A surface that mixes carboxylates with hydrophobic side chains asks two things of a binder: to cover the oily patches, and to supply partners for any charges it takes out of water. This site on a Rieske [2Fe-2S] domain protein poses that problem across strands, loops and a helix. The binder is a nanobody, and both chains are numbered sequentially, without an antibody scheme.

Target sequence: MTDQPKGELVCKVDEIQLKQALRILIDDYPVAIVKDSMGEIHAIGDTCSHADISLSEGEVEGCAIECWGHGSQFDLRTGEPLQLPAYDPVPVFAVEVRGDEVYVDFTNILNGAEAPNFS

Starting nanobody: QVQLVESGGGLVQAGGSLRLSCAASGFTFSFRRMAWYRQAPGKQRELVAAISSGGSTDYADFVKGRFTISRGNAKNTVYLQMNSLSVEDTAVYYCATKRIRRDYGEAYYWGQGTQVTVSS

Here is the predicted structure of the unmutated complex.
Amino acid sequence: MTDQPKGELVCKVDEIQLKQALRILIDDYPVAIVKDSMGEIHAIGDTCSHADISLSEGEVEGCAIECWGHGSQFDLRTGEPLQLPAYDPVPVFAVEVRGDEVYVDFTNILNGAEAPNFS
Amino acid sequence: QVQLVESGGGLVQAGGSLRLSCAASGFTFSFRRMAWYRQAPGKQRELVAAISSGGSTDYADFVKGRFTISRGNAKNTVYLQMNSLSVEDTAVYYCATKRIRRDYGEAYYWGQGTQVTVSS
């Protein structure tokens, strides 16, 4: 029986303030690590599915994040767009918090969205 | 605890072949671009070959055609097949991958290296 987290350590919990996001890079692929209004940590693809805009720069409200470009909102648990113009979900990666450490399993996309294309 | 452990180096006659392996752990291997670098005494560390998560390869000009990088994602291992070796290939060979970053700067994890010595 192993007690190792399944993902990679990406940040500490306290690096992200409530309703804020941290952008990280896996190679050159951006991922948004988001602390929602309740303090829960989520990991999503950082690129808005409607436009090439960073979601980590958007506004967090409840358990959703809003793209600043056209106001598309995405549910942080499901990656689903909550309003137009976005149609496609963003990938949601599995997160495990251990103590003050945040781990993300980039092989575990919870919502079935397309895997990132690392090239 | 990222670990990269190279093996397969040794002494070989010019014209010979070696196959290097790098066993990886502590990160999401199948997601990451992997690379081989080398460093000869008194020289800067230089890229030899790289392979993307999807299998696309890139080679330094000096090694194109003689070396082949490959990966076995099920085994968390990257390989470098080196053929037609010459004395100029003598170096310590390192396996590498980028760290998770907050900007586009370059920071890497490195293995301990494996010595390749080509005798004339």

All structures and binding changes here are computed predictions, not observations.

At the outset, the binder's CDR1 meets target Glu8 through Thr28 and Arg32, and sets Phe31 against a hydrophobic patch. Its CDR3 lies along target Leu22 to Asp28. Each variant applies swaps to the working design, the best so far, which is initially this nanobody.

The first variant combines F31S, R99K and R102H. Binder Phe31 rests on target Ile26, Phe106 and Phe118, and Arg99 grazes target Leu25. Binder Arg102 pairs with target Glu15, lies against Leu22 and hydrogen-bonds to the Val10 backbone. Set against the working design, the variant is predicted to be the inferior binder. No reliable pose emerges, though losing either hydrophobic cover or a salt bridge could be responsible.

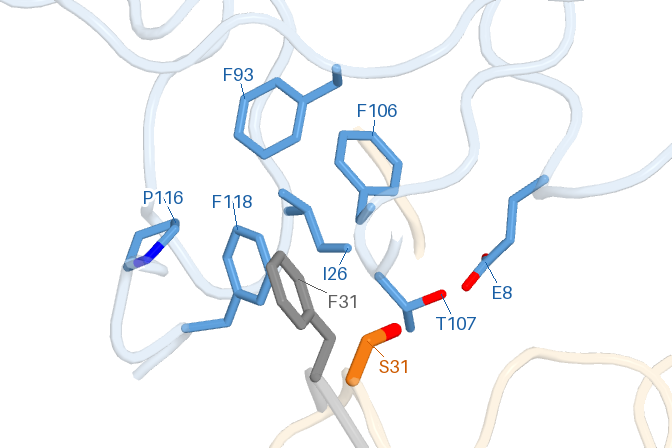
F31S, with the old side chain gray, the new one orange and target residues, including Ile26, Phe106 and Phe118, blue. These views use one predicted model apiece and draw its polar contacts as dashes; only those that persist from model to model count as bonds in the text.

Next come T28H and G54I. Binder Thr28 hydrogen-bonds to target Glu8 through both backbone and side chain, while Gly54 has no steady partner. Predicted binding worsens. His28 bonds to the backbone of target Lys6 and touches Gly7, Glu8 and Asp105, and Ile54 reaches target Asn117. These contacts may not repay the lost bonds to Glu8.

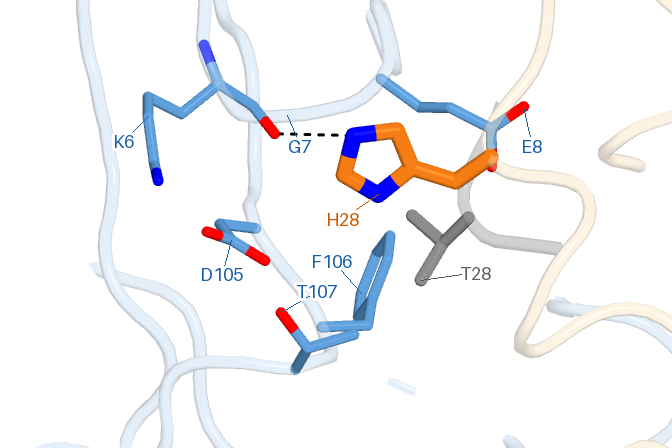
T28H beside target Lys6, Gly7, Glu8 and Asp105.

R99Y and R101N alter CDR3. Arg99 only brushes target Leu25, whereas Arg101 lies on it, pairs backbones with it, bonds to the target's Asp27 backbone and forms a salt bridge with Asp28. The change badly hurts modelled binding, and the complex cannot be placed with confidence. Asparagine lacks arginine's reach and charge, a plausible cause, although Tyr99 may contribute.

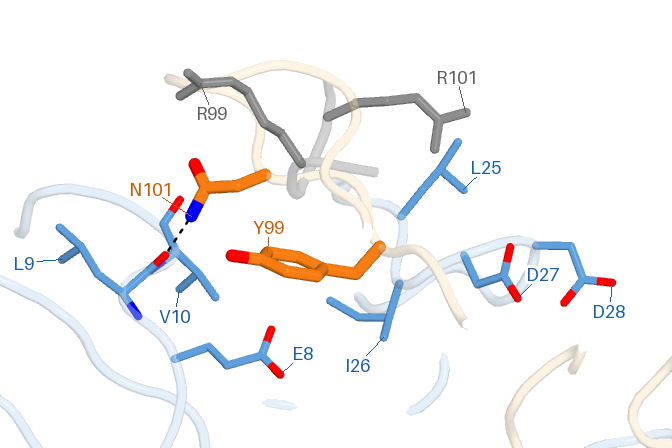
R101N and R99Y near target Leu25, Asp27 and Asp28.

F27H, T28H and S53W replace the binder's Glu8-bonding threonine together with Phe27 and Ser53, which skim target Glu8 and Phe118 respectively. The model says the interface weakens. It offers no dependable geometry, so the cause is open, though T28H is again involved.

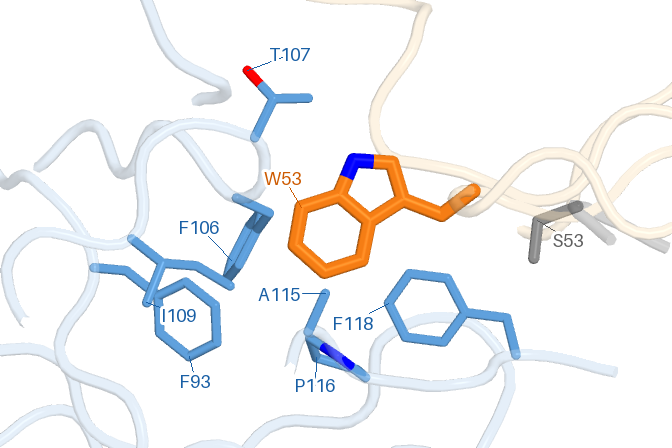
S53W near target Phe106, Pro116 and Phe118.

T28K and R99L exchange the same threonine and the arginine at the fringe of target Leu25. So edited, the nanobody is expected to bind far less strongly. Its pose is uncertain, but a lysine near target Glu8 may be a poor substitute for a short, well-placed hydroxyl.

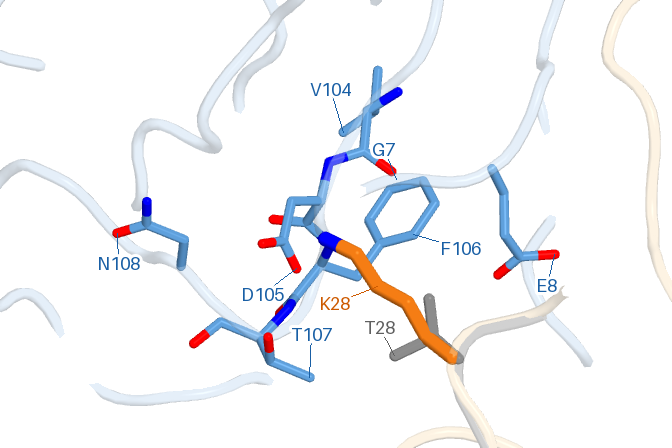
T28K, laid onto the earlier design's pose, near target Glu8 and Asp105.

R33K and Y104S follow. Binder Arg33 bonds through its backbone to target Asp27, and Tyr104 bonds to target Arg23 and covers Leu25. In predicted binding, the variant is about level with the working design, which is retained. Lys33 keeps the backbone bond, while Ser104 hardly reaches Leu25, suggesting that the tyrosine's contacts are worth little.

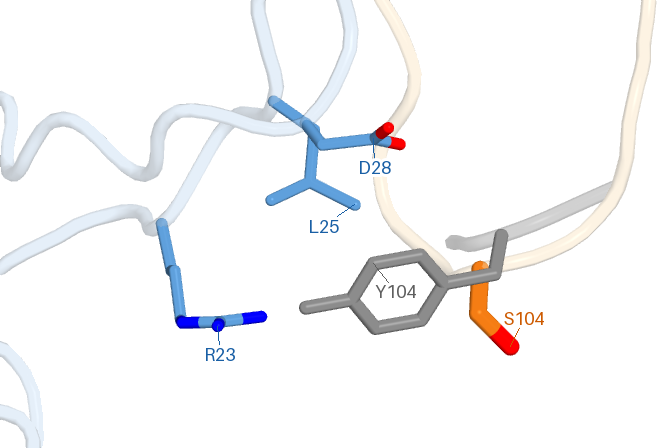
Y104S with target Arg23, Leu25 and Asp28.

F31I is then paired with R33K, changing the ring on target Ile26, Phe106 and Phe118 and the residue bonded to target Asp27. Predicted binding improves, and this becomes the working design. Ile31 stays on Phe106 and Phe118, Lys33 keeps its bond and touches target Ser119, and binder Arg32 gains a salt bridge to Asp27. A smaller hydrophobe may let the loop settle better, but neither swap is tested alone.

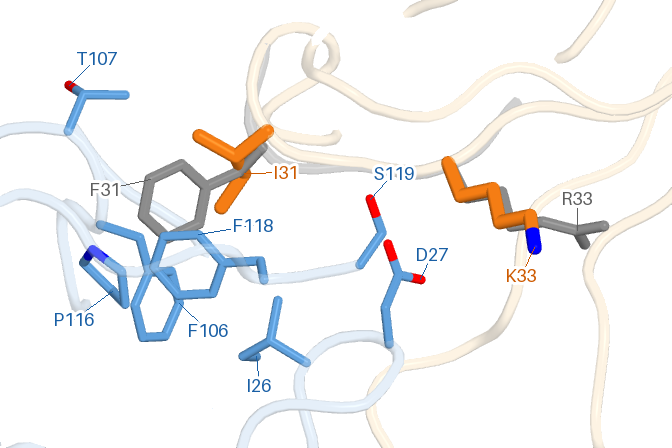
F31I and R33K with target Asp27, Phe106, Phe118 and Ser119.

G54R, D103E and Y104P act at the margins. Binder Gly54 has no lasting contact, and Asp103 and Tyr104 now only graze target Leu25 and Arg23 respectively. The change helps computed binding, and all three swaps are carried forward. Arg54 lies against target Asn117, while Glu103 and Pro104 scarcely meet Leu25. The gain could come from the added contact or from proline stiffening CDR3.

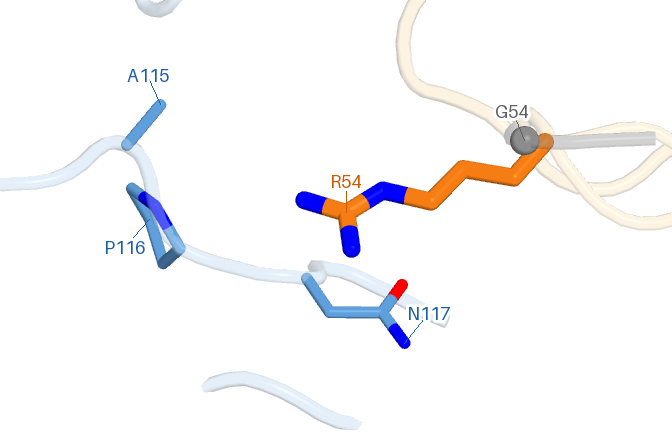
G54R beside target Ala115, Pro116 and Asn117.

I31F, K33R and P104Y restore starting residues. Binder Ile31 sits on target Phe106 and Phe118, Lys33 meets target Asp27 and Ser119, and Pro104 skims target Leu25. According to the model, the interface weakens greatly. Phe31 touches target Thr107 in place of Phe106, Arg33 loses Ser119, and binder Thr28 no longer nestles against target Glu8. Tyr104 rests on target Leu25 and Asp28, and binder Arg101 regains its Asp28 salt bridge, apparently without offsetting a poorer CDR1 fit.

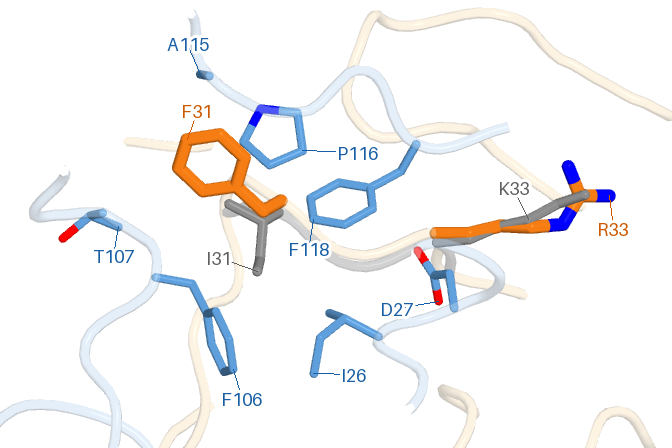
I31F and K33R with target Asp27, Phe106, Thr107 and Phe118.

R32H and R101S replace two binder arginines. Arg32 bridges target Glu8 and Asp27, and Arg101 holds target Leu25 and the Asp27 backbone. With these swaps, the nanobody is predicted to bind much less strongly. His32 still meets Glu8 but forms no salt bridge, and Ser101 keeps only the backbone pairing with Leu25. Among other shifts, binder Thr28 loses its bonds to Glu8. Long, positive side chains probably matter on this acidic stretch.

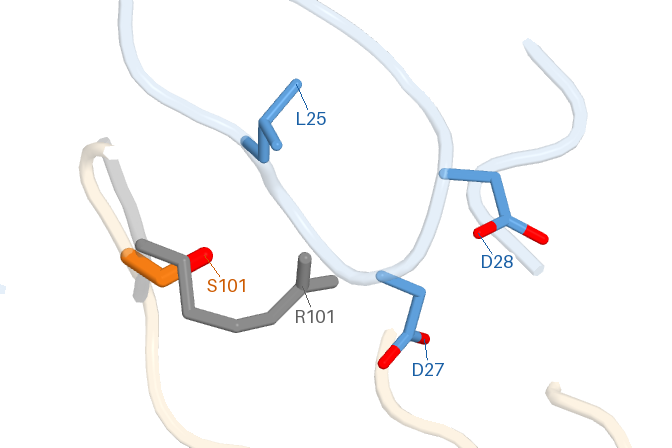
R101S with target Leu25, Asp27 and Asp28.

S30A and S53T alter two binder serines, the first grazing target Thr107 and the second bonding through its backbone to target Ser119. Compared with the working design, predicted binding is inferior. Ala30 has no stable partner, Thr53 loses the Ser119 bond, and binder Thr28 loses its backbone bond to target Glu8. Even small swaps seem able to disturb backbone alignment.

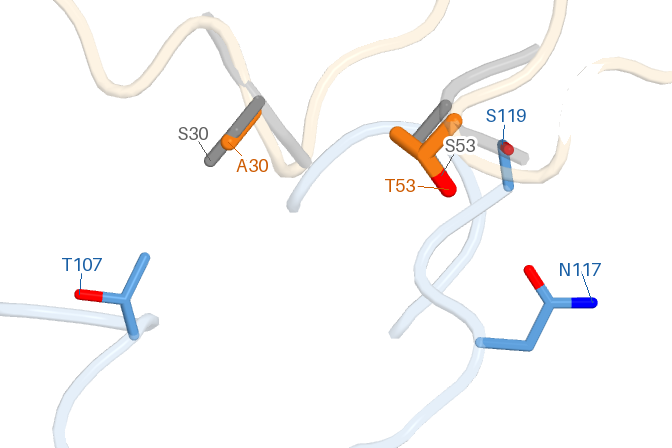
S53T and S30A with target Thr107, Asn117 and Ser119.

R101Y and P104Y put rings in place of the arginine on target Leu25 and Asp27 and the proline at Leu25's edge. Modelled binding worsens sharply. Tyr101 moves onto target Leu22 and Ile24, giving up the backbone pairing, and Tyr104 finds no steady contact. Binder Arg32, Lys98 and Arg102 lose salt bridges to target Asp27, Asp28 and Glu15 respectively, which suggests that the loops have slipped.

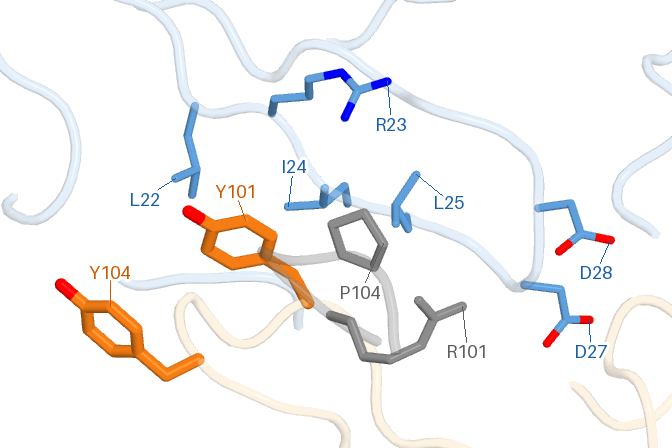
R101Y and P104Y near target Leu22, Ile24, Leu25 and Asp27.

S52M and R102S change a serine that brushes target Ser119 and the arginine on target Glu15 and Leu22. The change severely hurts predicted binding, leaving no trustworthy pose. Serine, like the histidine tried earlier at 102, cannot reproduce arginine's long reach and steady charge. That is a likely cause, though Met52 is not excluded.

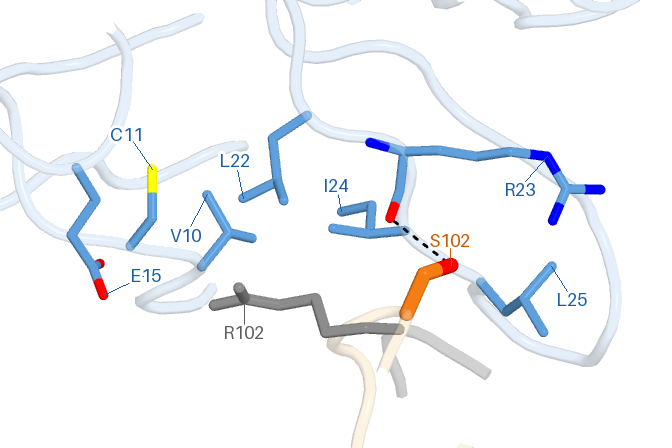
R102S with target Val10, Glu15 and Leu22.

I31F and P104Y return with Lys33 retained, replacing the isoleucine on target Phe106 and Phe118 and the proline near target Leu25. The model reports a much weaker interface. Phe31 again trades Phe106 for target Thr107, while binder Tyr104 and Arg101 engage target Asp28. K33R is therefore not needed for such a loss. The fit at 31 is a reasonable suspect, but cannot be separated from the removal of proline.

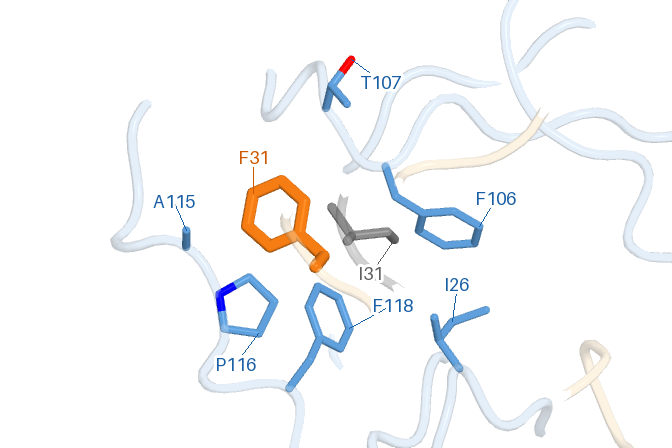
I31F among target Ile26, Phe106, Thr107 and Phe118.

T28K and R99L are applied to the present working design, where Thr28 bonds to and rests on target Glu8, and Arg99 skims target Leu25. The edited nanobody is expected to bind far less strongly. Lys28 keeps the backbone bond to Glu8 and gains a salt bridge to target Asp105 and a bond to the Lys6 backbone, while Leu99 stays peripheral. The threonine's hydroxyl bond is gone, but the contacts do not readily explain so large a loss.

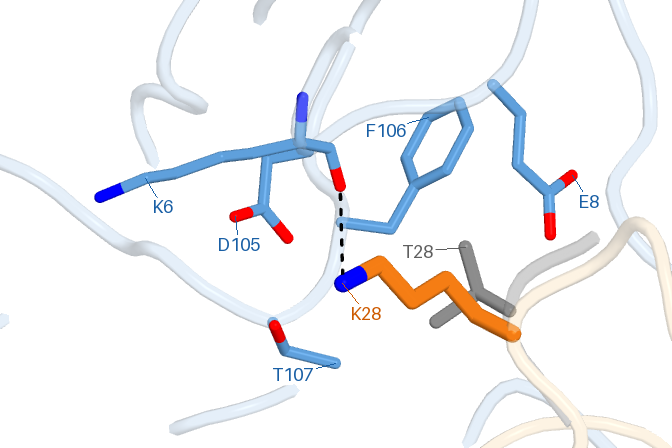
T28K with target Lys6, Glu8 and Asp105.

F27E, R32N and I100L all concern target Glu8. Binder Phe27 lies against it, Arg32 pairs with it and with target Asp27, and Ile100 covers it along with target Ile24 and Ile26. Set against the working design, the variant has far inferior predicted binding. No pose is secure, but removing a positive charge and adding a negative one near a carboxylate plausibly causes repulsion.

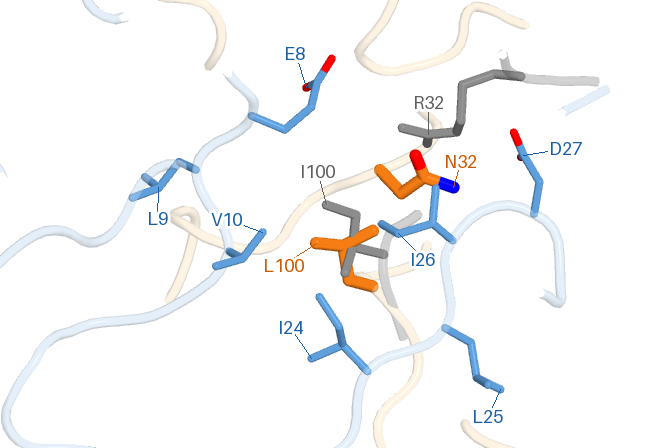
I100L and R32N near target Glu8, Ile24, Ile26 and Asp27.

The best design overall carries F31I, R33K, G54R, D103E and Y104P. It is predicted to bind far better than the start, with moderate confidence in the modelled interface.

Final nanobody: QVQLVESGGGLVQAGGSLRLSCAASGFTFSIRKMAWYRQAPGKQRELVAAISSRGSTDYADFVKGRFTISRGNAKNTVYLQMNSLSVEDTAVYYCATKRIRREPGEAYYWGQGTQVTVSS

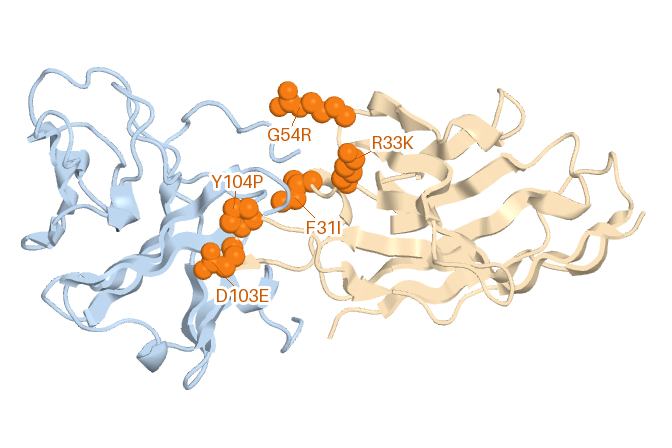
The final complex, with the target pale blue, the binder pale orange and side chains that differ from the start as orange spheres.

The predictions favor a binder that answers this target's carboxylates with long, positive side chains: Arg32 for target Glu8 and Asp27, Lys98 for target Asp28, and Arg102 for target Glu15. They also favor Arg101 lying along target Leu25 with the backbones paired, and the small hydroxyl of Thr28 bonded to Glu8. Branched aliphatic residues supply the hydrophobic cover, Ile31 on target Phe106 and Phe118 and Ile100 on target Ile24 and Ile26. At the rim, binder Lys33, Ser53 and Arg54 meet the target's C-terminal residues.

Because the swaps come in groups, preferences at single positions remain inferences. On that footing, the predictions argue against replacing the binder's arginines at 32, 101 or 102, enlarging Thr28, restoring aromatic rings at 31 and 104 together, or bringing an acid near target Glu8. Even lightly engaged Arg99 deserves caution, since every variant that replaces it is predicted to bind less well.